Q: A tryptophan sits on one of the strands at this site on a DUF3006 domain-containing protein from Bacillota. What does an antibody Fv need to bind here?

The target: MAISERQAMVIDRIVDGVWAVLLSGDGQKQLTVPVEKLPAGSREGMWLQVRLEDGRLVEAELDLEKTEEVKARIQLKRARLLERMQRREGGT

The starting Fv: VH: EVQLVESGGGLVQPGGSLRLSCAASGFKDSIRHMHWVRQAPGKGLEWVAYINPNSGITSYADSVKGRFTISADTSKNTAYLQMNSLRAEDTAVYYCARFLGPRGSGKYYWGQGTLVTVSS VL: DIQMTQSPSSLSASVGDRVTITCRASQSIIDLFAWYQQKPGKAPKLLIYSASKLASGVPSRFSGSRSGTDFTLTISSLQPEDFATYYCQQFPDFPYTFGQGTKVEIK

The predicted pose of the binder on its target:
């Protein structure tokens, strides 16, 4: 019986312009696929909604909402760090 | 000219803590894929930790999981390794590394390493 | 986890000899594989990436090849500066793993 799973994965690395390494959000699941199996416009750092059957990629769609959500979260963390540094170190 | 420079190594007692830094300079982009790899005296290479600051993903070797924390400050192009509950077997030269540029550039960068000695 | 089994652990050879070092992956890693040279007191230096591509500035006497899960580093004519320890590495899957190393001694 085929096991079908949907999940969010990020394009963590593109190797040699040919292979994309996808990771789950917790980094515990890894999948390497040819870049031509990814949706048009895929770049490193973009999140995908993927469907796997028996561990193989059968469907992938860009998740632009999650991509922007994660980007904003990272940008907020950077802003908070900079603000703490400026208060403690005089802003350099 | 691209450079990775580690700092923060030294002598520490078992159970102690140390924080390593890896400062990146000369890269066109902010830090992306940063790794720590260690080498005990006379031994081989052991991967320790990974961070992708853009995705928030981290990963650790089982031997350090729960004790070491990798982090990054992209505004300073610096990665850090916080090492807690240090053990004698953590004694090693610690390298920071940036493997793989996009598009198969073949540009893997290693720092020169910083020595951590955990003496019983 | 992917194990990288490297052989031999050490070898001695004369200047001019052809030297081969092998690494076997415990499962398919396609071409996501590298060879490094490391001299005492120095960081590893990339020799071969993508299993067979020569890194910039590396002499052409070094070459890499793949047959399935078997990877080979060849030095076609050993030079005195090739005295070093050589490591293989797979790198798409965490944890990244290295071979145990091959120490090359020149007679």
């Amino acid at each position: 019986m085929a096991i079908s799973e949907r999940q969010a994965m990020v394009i963590d690395r593109i190797v040699d312009g040919v292979w994309a390494v996808l990771l789950s959000g917790d980094g515990q699941k890894q999948l390497t696929v040819p870049v031509e199996k990814l949706p048009a416009g895929s770049r490193e750092g973009m999140w995908l909604q993927v469907r796997l059957e028996d561990g193989r990629l059968v469907e992938a769609e860009l998740d632009l909402e999650k991509t922007e959500e994660v980007k904003a979260r990272i940008q907020l963390k950077r802003a908070r760090l900079l603000e703490r540094m400026q208060r403690r170190e005089g802003g350099t | 000219e691209v450079q990775l420079v580690e700092s923060g190594g030294g002598l520490v007692q078992p159970g102690g803590s140390l924080r390593l830094s890896c400062a990146a300079s000369g890269f066109k982009d902010s830090i992306r894929h940063m790794h720590w790899v260690r080498q005990a005296p006379g031994k081989g290479l052991e991967w320790v930790a990974y961070i992708n600051p853009n995705s928030g993903i981290t990963s650790y070797a089982d031997s350090v999981k729960g004790r070491f924390t990798i982090s990054a400050d992209t505004s300073k192009n610096t990665a850090y390794l916080q090492m807690n509950s240090l053990r004698a077997e953590d004694t090693a030269v610690y390298y920071c590394a940036r493997f793989l540029g996009p598009r198969g550039s073949g540009k893997y960068y290693w720092g020169q390493g910083t020595l951590v000695t955990v003496s019983s | 986890d992917i194990q990288m089994t490297q052989s031999p652990s050490s070898l001695s050879a004369s200047v001019g000899d052809r030297v081969t070092i092998t690494c076997r992956a415990s499962q398919s890693i396609i071409d996501l594989f590298a060879w490094y040279q490391q001299k005492p007191g120095k960081a590893p230096k990339l020799l071969i990436y993508s299993a067979s591509k020569l890194a910039s500035g590396v002499p052409s006497r070094f070459s890499g090849s793949r047959s399935g899960t078997d990877f080979t580093l060849t030095i076609s004519s050993l030079q005195p500066e090739d005295f070093a320890t050589y490591y293989c590495q797979q790198f798409p899957d965490f944890p990244y793993t290295f071979g145990q190393g091959t120490k090359v001694e020149i007679k």

A: Every structure and outcome we discuss is computed, not measured. Numbering is sequential along each chain, and residues without a VH or VL label belong to the target. That tryptophan is Trp19, and it starts out against VL Ile30 and VL Leu32. The VH loops meet Asp12 and Arg13 on a strand and reach Arg78 on a helix.

Q: Is VH L100W, in CDR-H3, a predicted improvement or a regression?

A: Neither; it performs on par. Leucine rests against Val15, while tryptophan reaches Arg13 too, and VL Asp93 gains a hydrogen bond to Gln30. The larger ring apparently fits without adding much, so the starting Fv remains the working design.

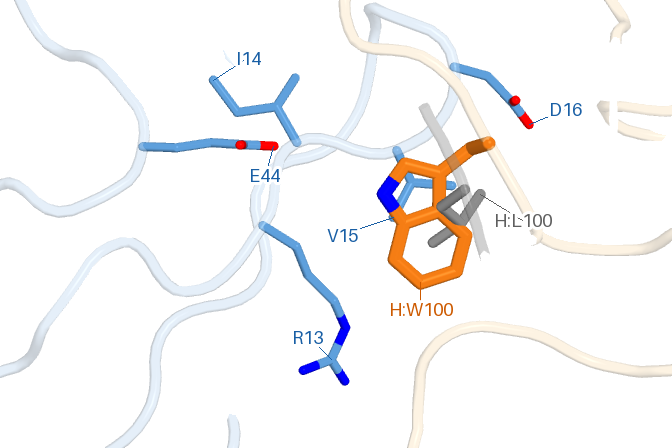
VH L100W near target Arg13 and Val15, with the old side chain gray, the new one orange and target residues blue. Throughout, dashed lines are the polar contacts of just the one model drawn; the text goes by what most predictions agree on, which may be fewer bonds.

Q: Would VH N52S, in CDR-H2, be expected to mature affinity?

A: No, it erodes predicted affinity. Asparagine hydrogen-bonds to both the side chain and backbone of Asp12. Serine may be too short to do the same, though the mutant has no reliable pose to confirm that.

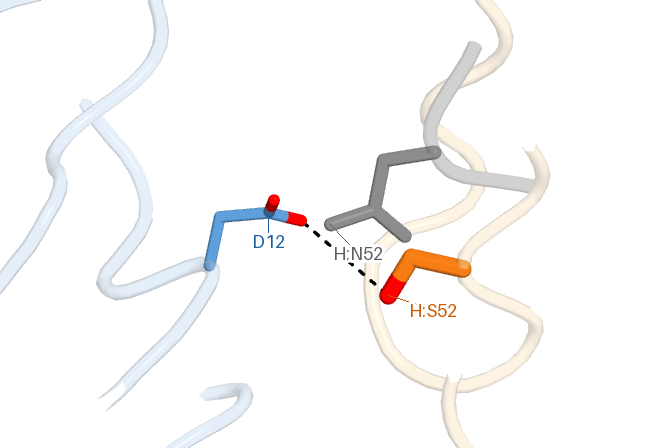
VH N52S beside target Asp12.

Q: Is modelled binding lower or higher after VH H33L, in CDR-H1?

A: Much lower. Histidine hydrogen-bonds to the Asp12 backbone and lies against Arg13. The mutant cannot be placed with confidence, but a branched, greasy side chain plausibly suits this charged spot poorly.

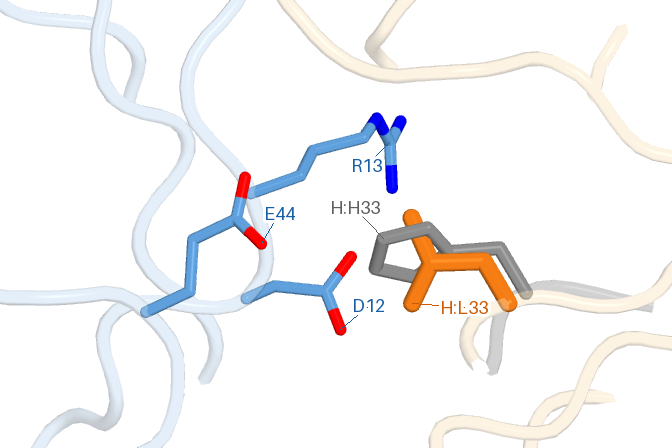
VH H33L near target Asp12, Arg13 and Glu44.

Q: Does VL Y49F, in the framework, reduce predicted affinity?

A: No, it leaves it about as is. Tyrosine only grazes Asp16, and phenylalanine makes no lasting contact, so the hydroxyl seems to contribute little. Tyrosine stays.

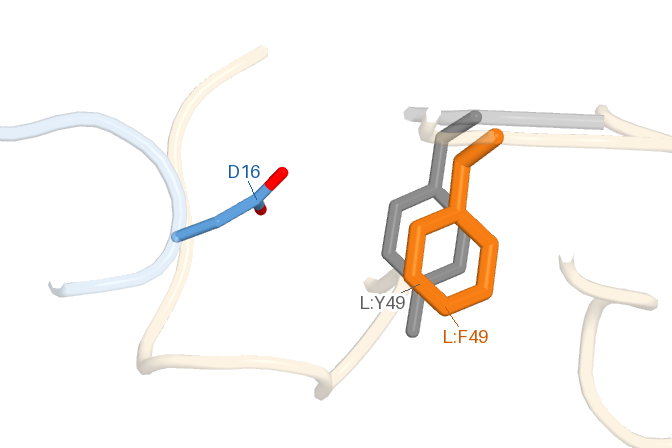
VL Y49F beside target Asp16.

Q: Can VH F99M with VL F91L, one in each CDR3, be regarded as beneficial?

A: Yes, the pair is predicted to help, and it enters the working design. Neither position touches the target consistently before or after, so contacts don't explain the gain. More flexible side chains may let the loops settle differently, but neither swap can be credited alone.

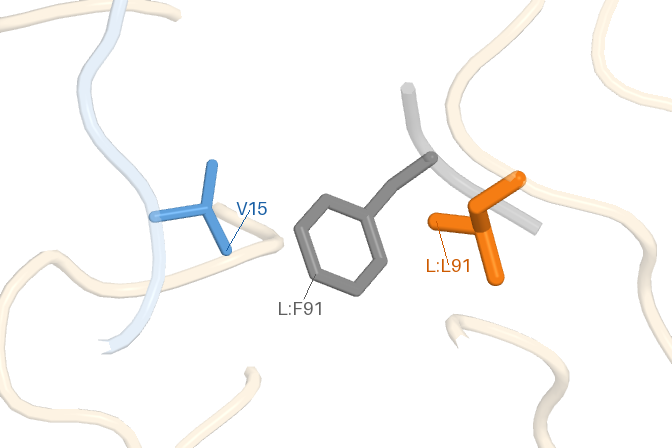
VL F91L near target Val15.

Q: How does VH L100T with VL I30L, in CDR-L1, compare with the working design?

A: It is a predicted regression. Threonine still meets Val15, and VL Leu30 keeps Trp19 but loses isoleucine's contact with Thr32. The pose shifts, bringing VH Tyr108 and VL Tyr49 to Asp16. A poorer hydrophobic fit could be responsible, from either swap.

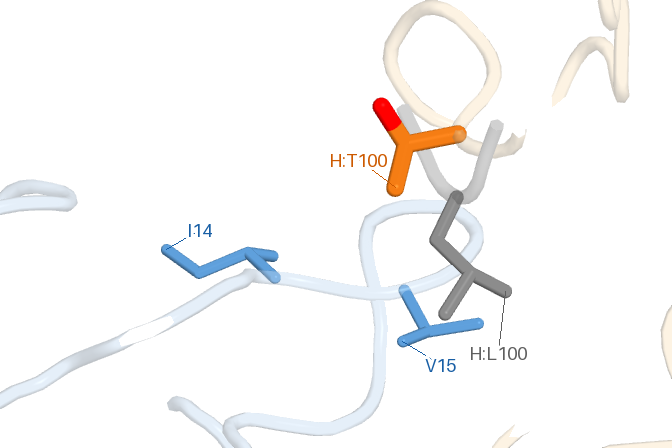
VH L100T near target Ile14 and Val15, with the old binder laid onto the new pose.

Q: Would VL Y96W, in CDR-L3, count as affinity-maturing?

A: No, computed affinity falls sharply. In the starting complex, tyrosine hydrogen-bonds to Arg13. Tryptophan is bulkier and lacks the hydroxyl, either of which could matter, but no dependable pose emerges.

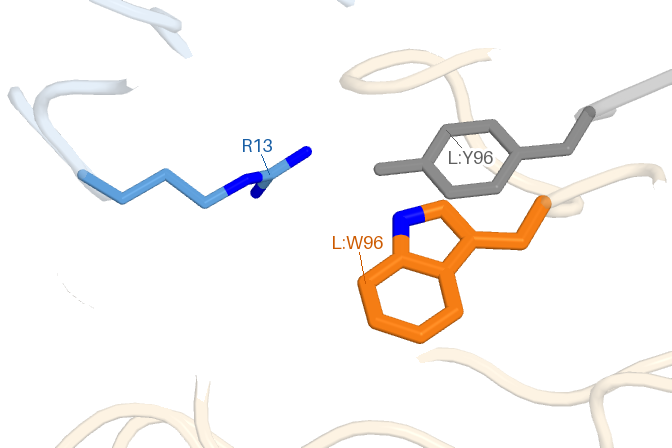
VL Y96W beside target Arg13.

Q: Is binding lower or higher after VH H33S with VH P102E, in CDR-H3?

A: Lower, by prediction. Serine gives up histidine's contact with Arg13. Proline skims Ile14, Asp16 and Gly17, whereas glutamate skims only Gly17. Loosening the loop and adding an acid near Asp16 might hurt, but this mutant cannot separate the swaps.

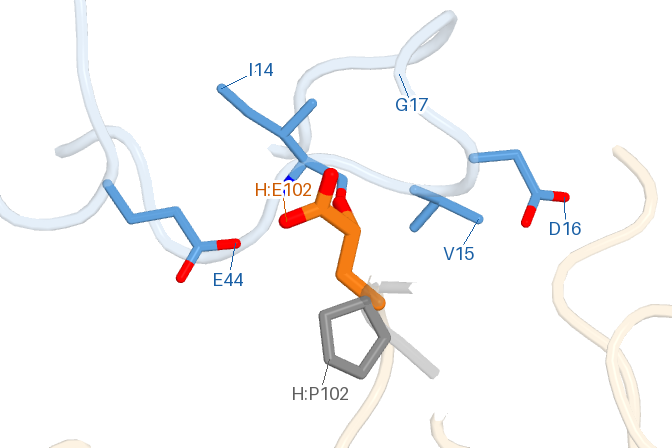
VH P102E near target Ile14, Asp16 and Gly17.

Q: Does VH S55I, in CDR-H2, with VH G101V, in CDR-H3, reduce affinity?

A: No, it raises predicted affinity, and both are carried forward. Serine only brushes Asp12 and Ile74, whereas isoleucine settles against Val10 and Asp12, plausibly covering a hydrophobic patch. Valine loses glycine's faint contacts with Val15 and Asp16. Nearby, the VH Met99 backbone hydrogen-bonds to Arg13 and VH Ser105 to Asp16, while VL Leu32 leaves Val15. Either swap could contribute.

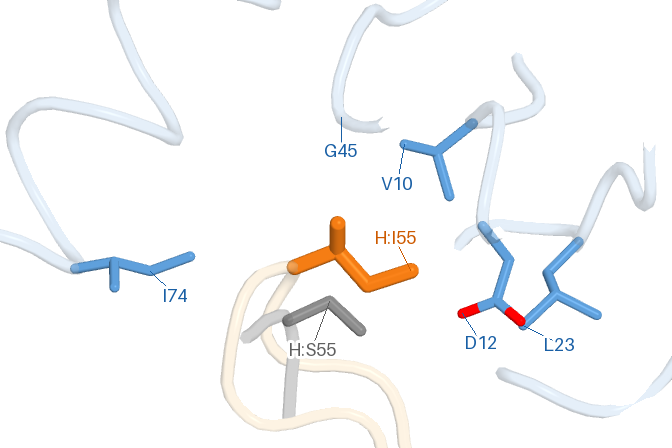
VH S55I near target Val10, Asp12 and Ile74.

Q: Is VH Y50H with VH S59Q, both in CDR-H2, beneficial for engaging the target?

A: No, it is detrimental in the model. Tyrosine hydrogen-bonds to Asp12 and Arg13, which the shorter histidine hardly reaches. Glutamine keeps serine's bond to the Gly27 backbone and adds contacts with Leu23 and Gln30, but the recent bonds from VH Met99 and VH Ser105 disappear. Losing tyrosine's reach is a plausible cause, though it is not isolated.

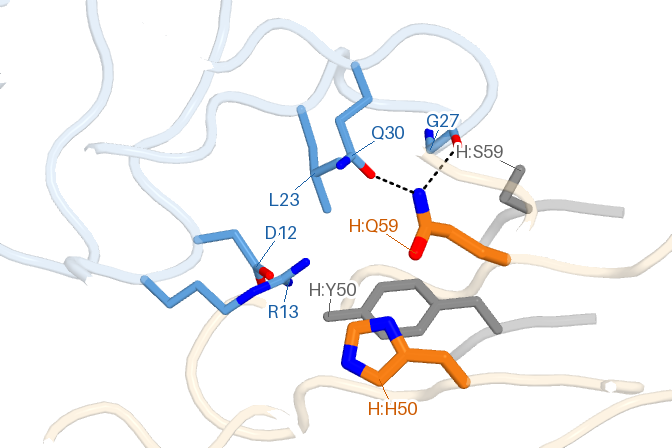
VH Y50H and VH S59Q near target Asp12, Arg13, Gly27 and Gln30.

Q: Is VL I30K an improvement or a regression?

A: A predicted regression. Lysine retains Trp19 but loses Thr32, as leucine did earlier. VH Thr74 gains a hydrogen bond to Arg78, while those from VH Met99 and VH Ser105 go. Isoleucine's compact, branched shape may fit best between these two target residues.

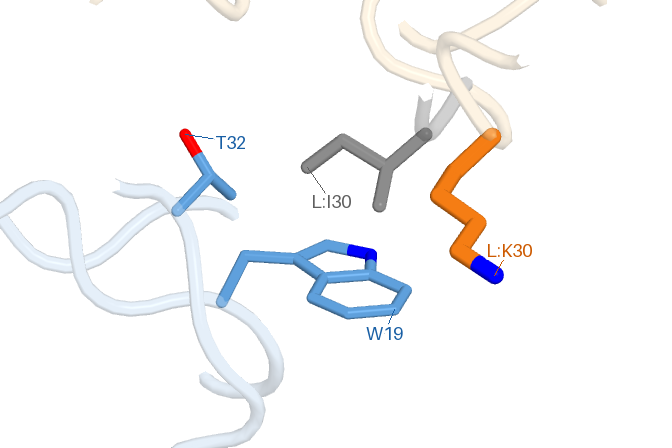
VL I30K beside target Trp19 and Thr32.

Q: Would VH H33S by itself mature affinity?

A: No, computed affinity stays about flat, and histidine is retained. Its contacts with Asp12 and Arg13 vanish at little cost, so leucine's earlier trouble probably came from what it introduced. This also casts suspicion on VH P102E in the earlier pair, although the working design has since changed.

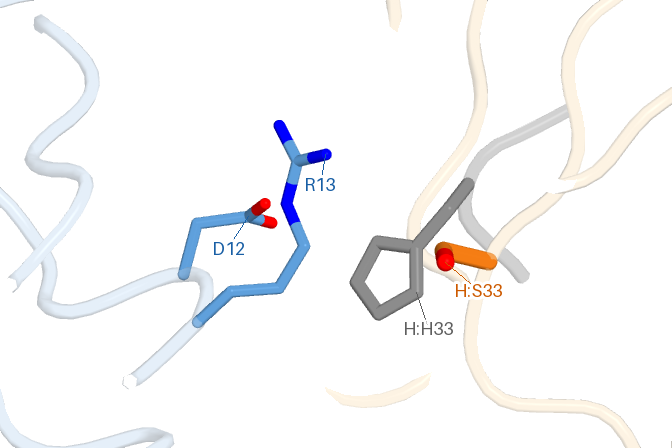
VH H33S beside target Asp12 and Arg13.

Q: Does VH I55G leave binding lower or higher?

A: Predicted binding is lower. Glycine gives up the packing against Val10 and Asp12 and merely grazes Val70 and Ile74. New contacts from VH Asn52 to Asp12 and VH Ile57 to Trp47 don't make up for it. That supports a role for isoleucine's bulk, though glycine may also loosen the loop.

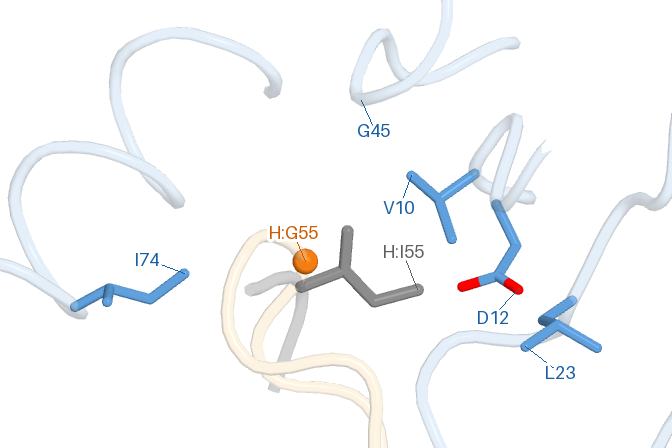
VH I55G near target Val10, Asp12 and Ile74.

Q: Does VL Y49R reduce affinity?

A: No, modelled affinity rises, and arginine joins the working design. Where tyrosine was marginal and phenylalanine made no difference, arginine forms a salt bridge with Asp16, the likely source of the gain. VH Thr74 and VH Lys76 also engage Arg78 and Met85 respectively, while the bonds from VH Met99 and VH Ser105 are lost.

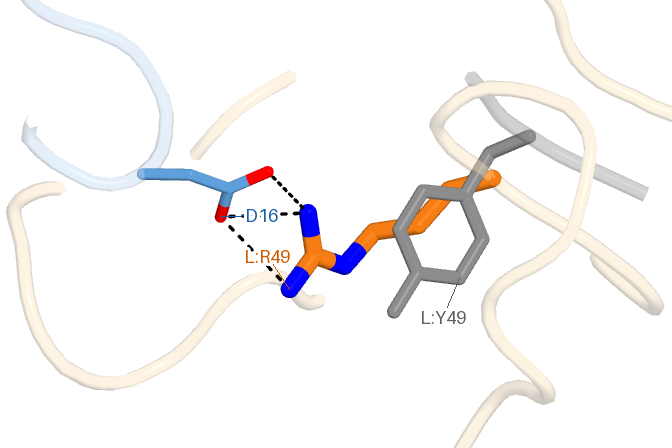
VL Y49R beside target Asp16.

Q: Can VL L32P, in CDR-L1, be regarded as beneficial?

A: No, it is predicted to be strongly detrimental. Leucine contacts Val15 and Thr32; proline meets Trp19 instead, and the bond from VH Thr74 to Arg78 is lost. Proline probably covers this patch less well and may distort the loop.

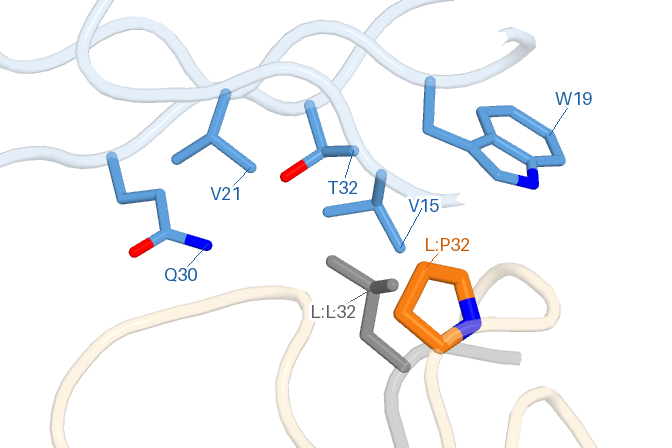
VL L32P near target Val15, Trp19 and Thr32.

Q: Does VL P92D, in CDR-L3, improve on the working design or fall behind?

A: It is a predicted improvement, and it is kept. Both residues hydrogen-bond to Gln30 through their own backbone, and VL Phe94 moves from Gln30 to Gly27. The contacts offer no clear explanation; removing proline's constraint may let the loop sit better.

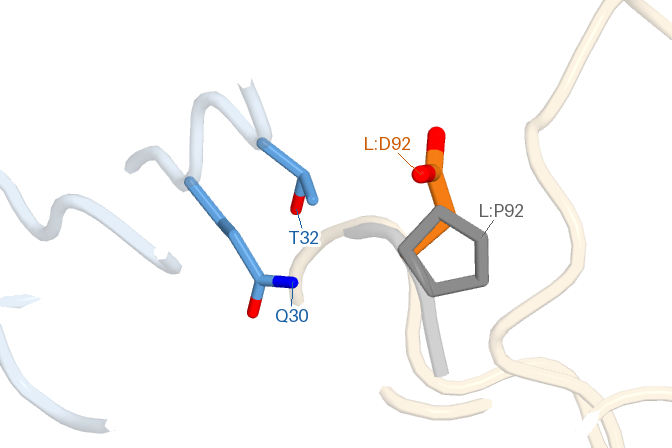
VL P92D near target Gln30 and Thr32.

Q: Would VL I30L with VL Y96M be considered affinity-maturing?

A: No, it erodes predicted affinity severely. Leucine keeps both Trp19 and Thr32 this time. Tyrosine, which now lies against Gln30 and hydrogen-bonds to it, gives way to a methionine that scarcely meets Gln30 or Arg13. Contacts reshuffle elsewhere, with VH Arg32 gaining a salt bridge to Glu44 and VL Phe94 leaving Gly27. The tyrosine's loss is the likelier cause, given the tryptophan result, but the leucine cannot be cleared.

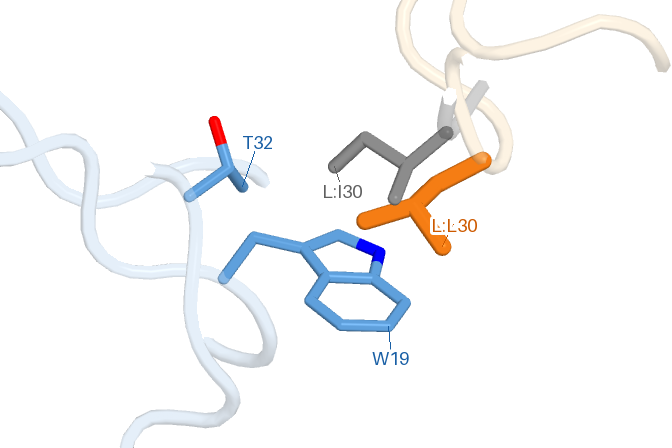
VL I30L beside target Trp19 and Thr32.

Q: Which design is best overall?

A: The one carrying VH S55I, F99M and G101V with VL Y49R, F91L and P92D. It is predicted to bind far better than the start, with a confidently modelled interface.

Its sequence: VH: EVQLVESGGGLVQPGGSLRLSCAASGFKDSIRHMHWVRQAPGKGLEWVAYINPNIGITSYADSVKGRFTISADTSKNTAYLQMNSLRAEDTAVYYCARMLVPRGSGKYYWGQGTLVTVSS VL: DIQMTQSPSSLSASVGDRVTITCRASQSIIDLFAWYQQKPGKAPKLLIRSASKLASGVPSRFSGSRSGTDFTLTISSLQPEDFATYYCQQLDDFPYTFGQGTKVEIK

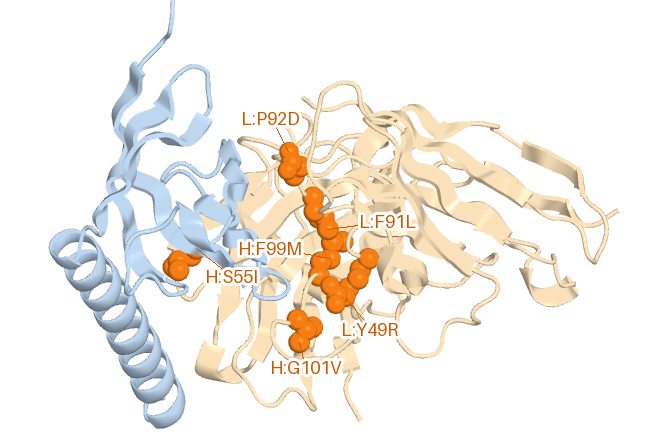
The final complex, with the target pale blue, the binder pale orange and side chains that differ from the start as orange spheres.

Q: So what does this target want from a binder?

A: The predictions favor polar partners with enough reach for its charged and polar residues: VH Tyr50 and VH Asn52 at Asp12, a positive VL Arg49 at Asp16, and VL Tyr96 with the CDR-L3 backbone at Gln30. VH Asn54 and VH Thr74 hydrogen-bond to Arg78, though neither is varied here.

They also favor branched hydrophobic side chains alongside those bonds: VH Ile55 over Val10, VL Ile30 across Trp19 and Thr32, and VL Leu32 against Val15 and Thr32. VH 33 tolerates serine and VH 100 tolerates tryptophan, without benefit.

They disfavor shortening VH Asn52, replacing VL Tyr96, and placing leucine at VH 33, glycine at VH 55, lysine at VL 30 or proline at VL 32. With less certainty, since these swaps come only in pairs, they also argue against histidine at VH 50 and an acid at VH 102, near Asp16.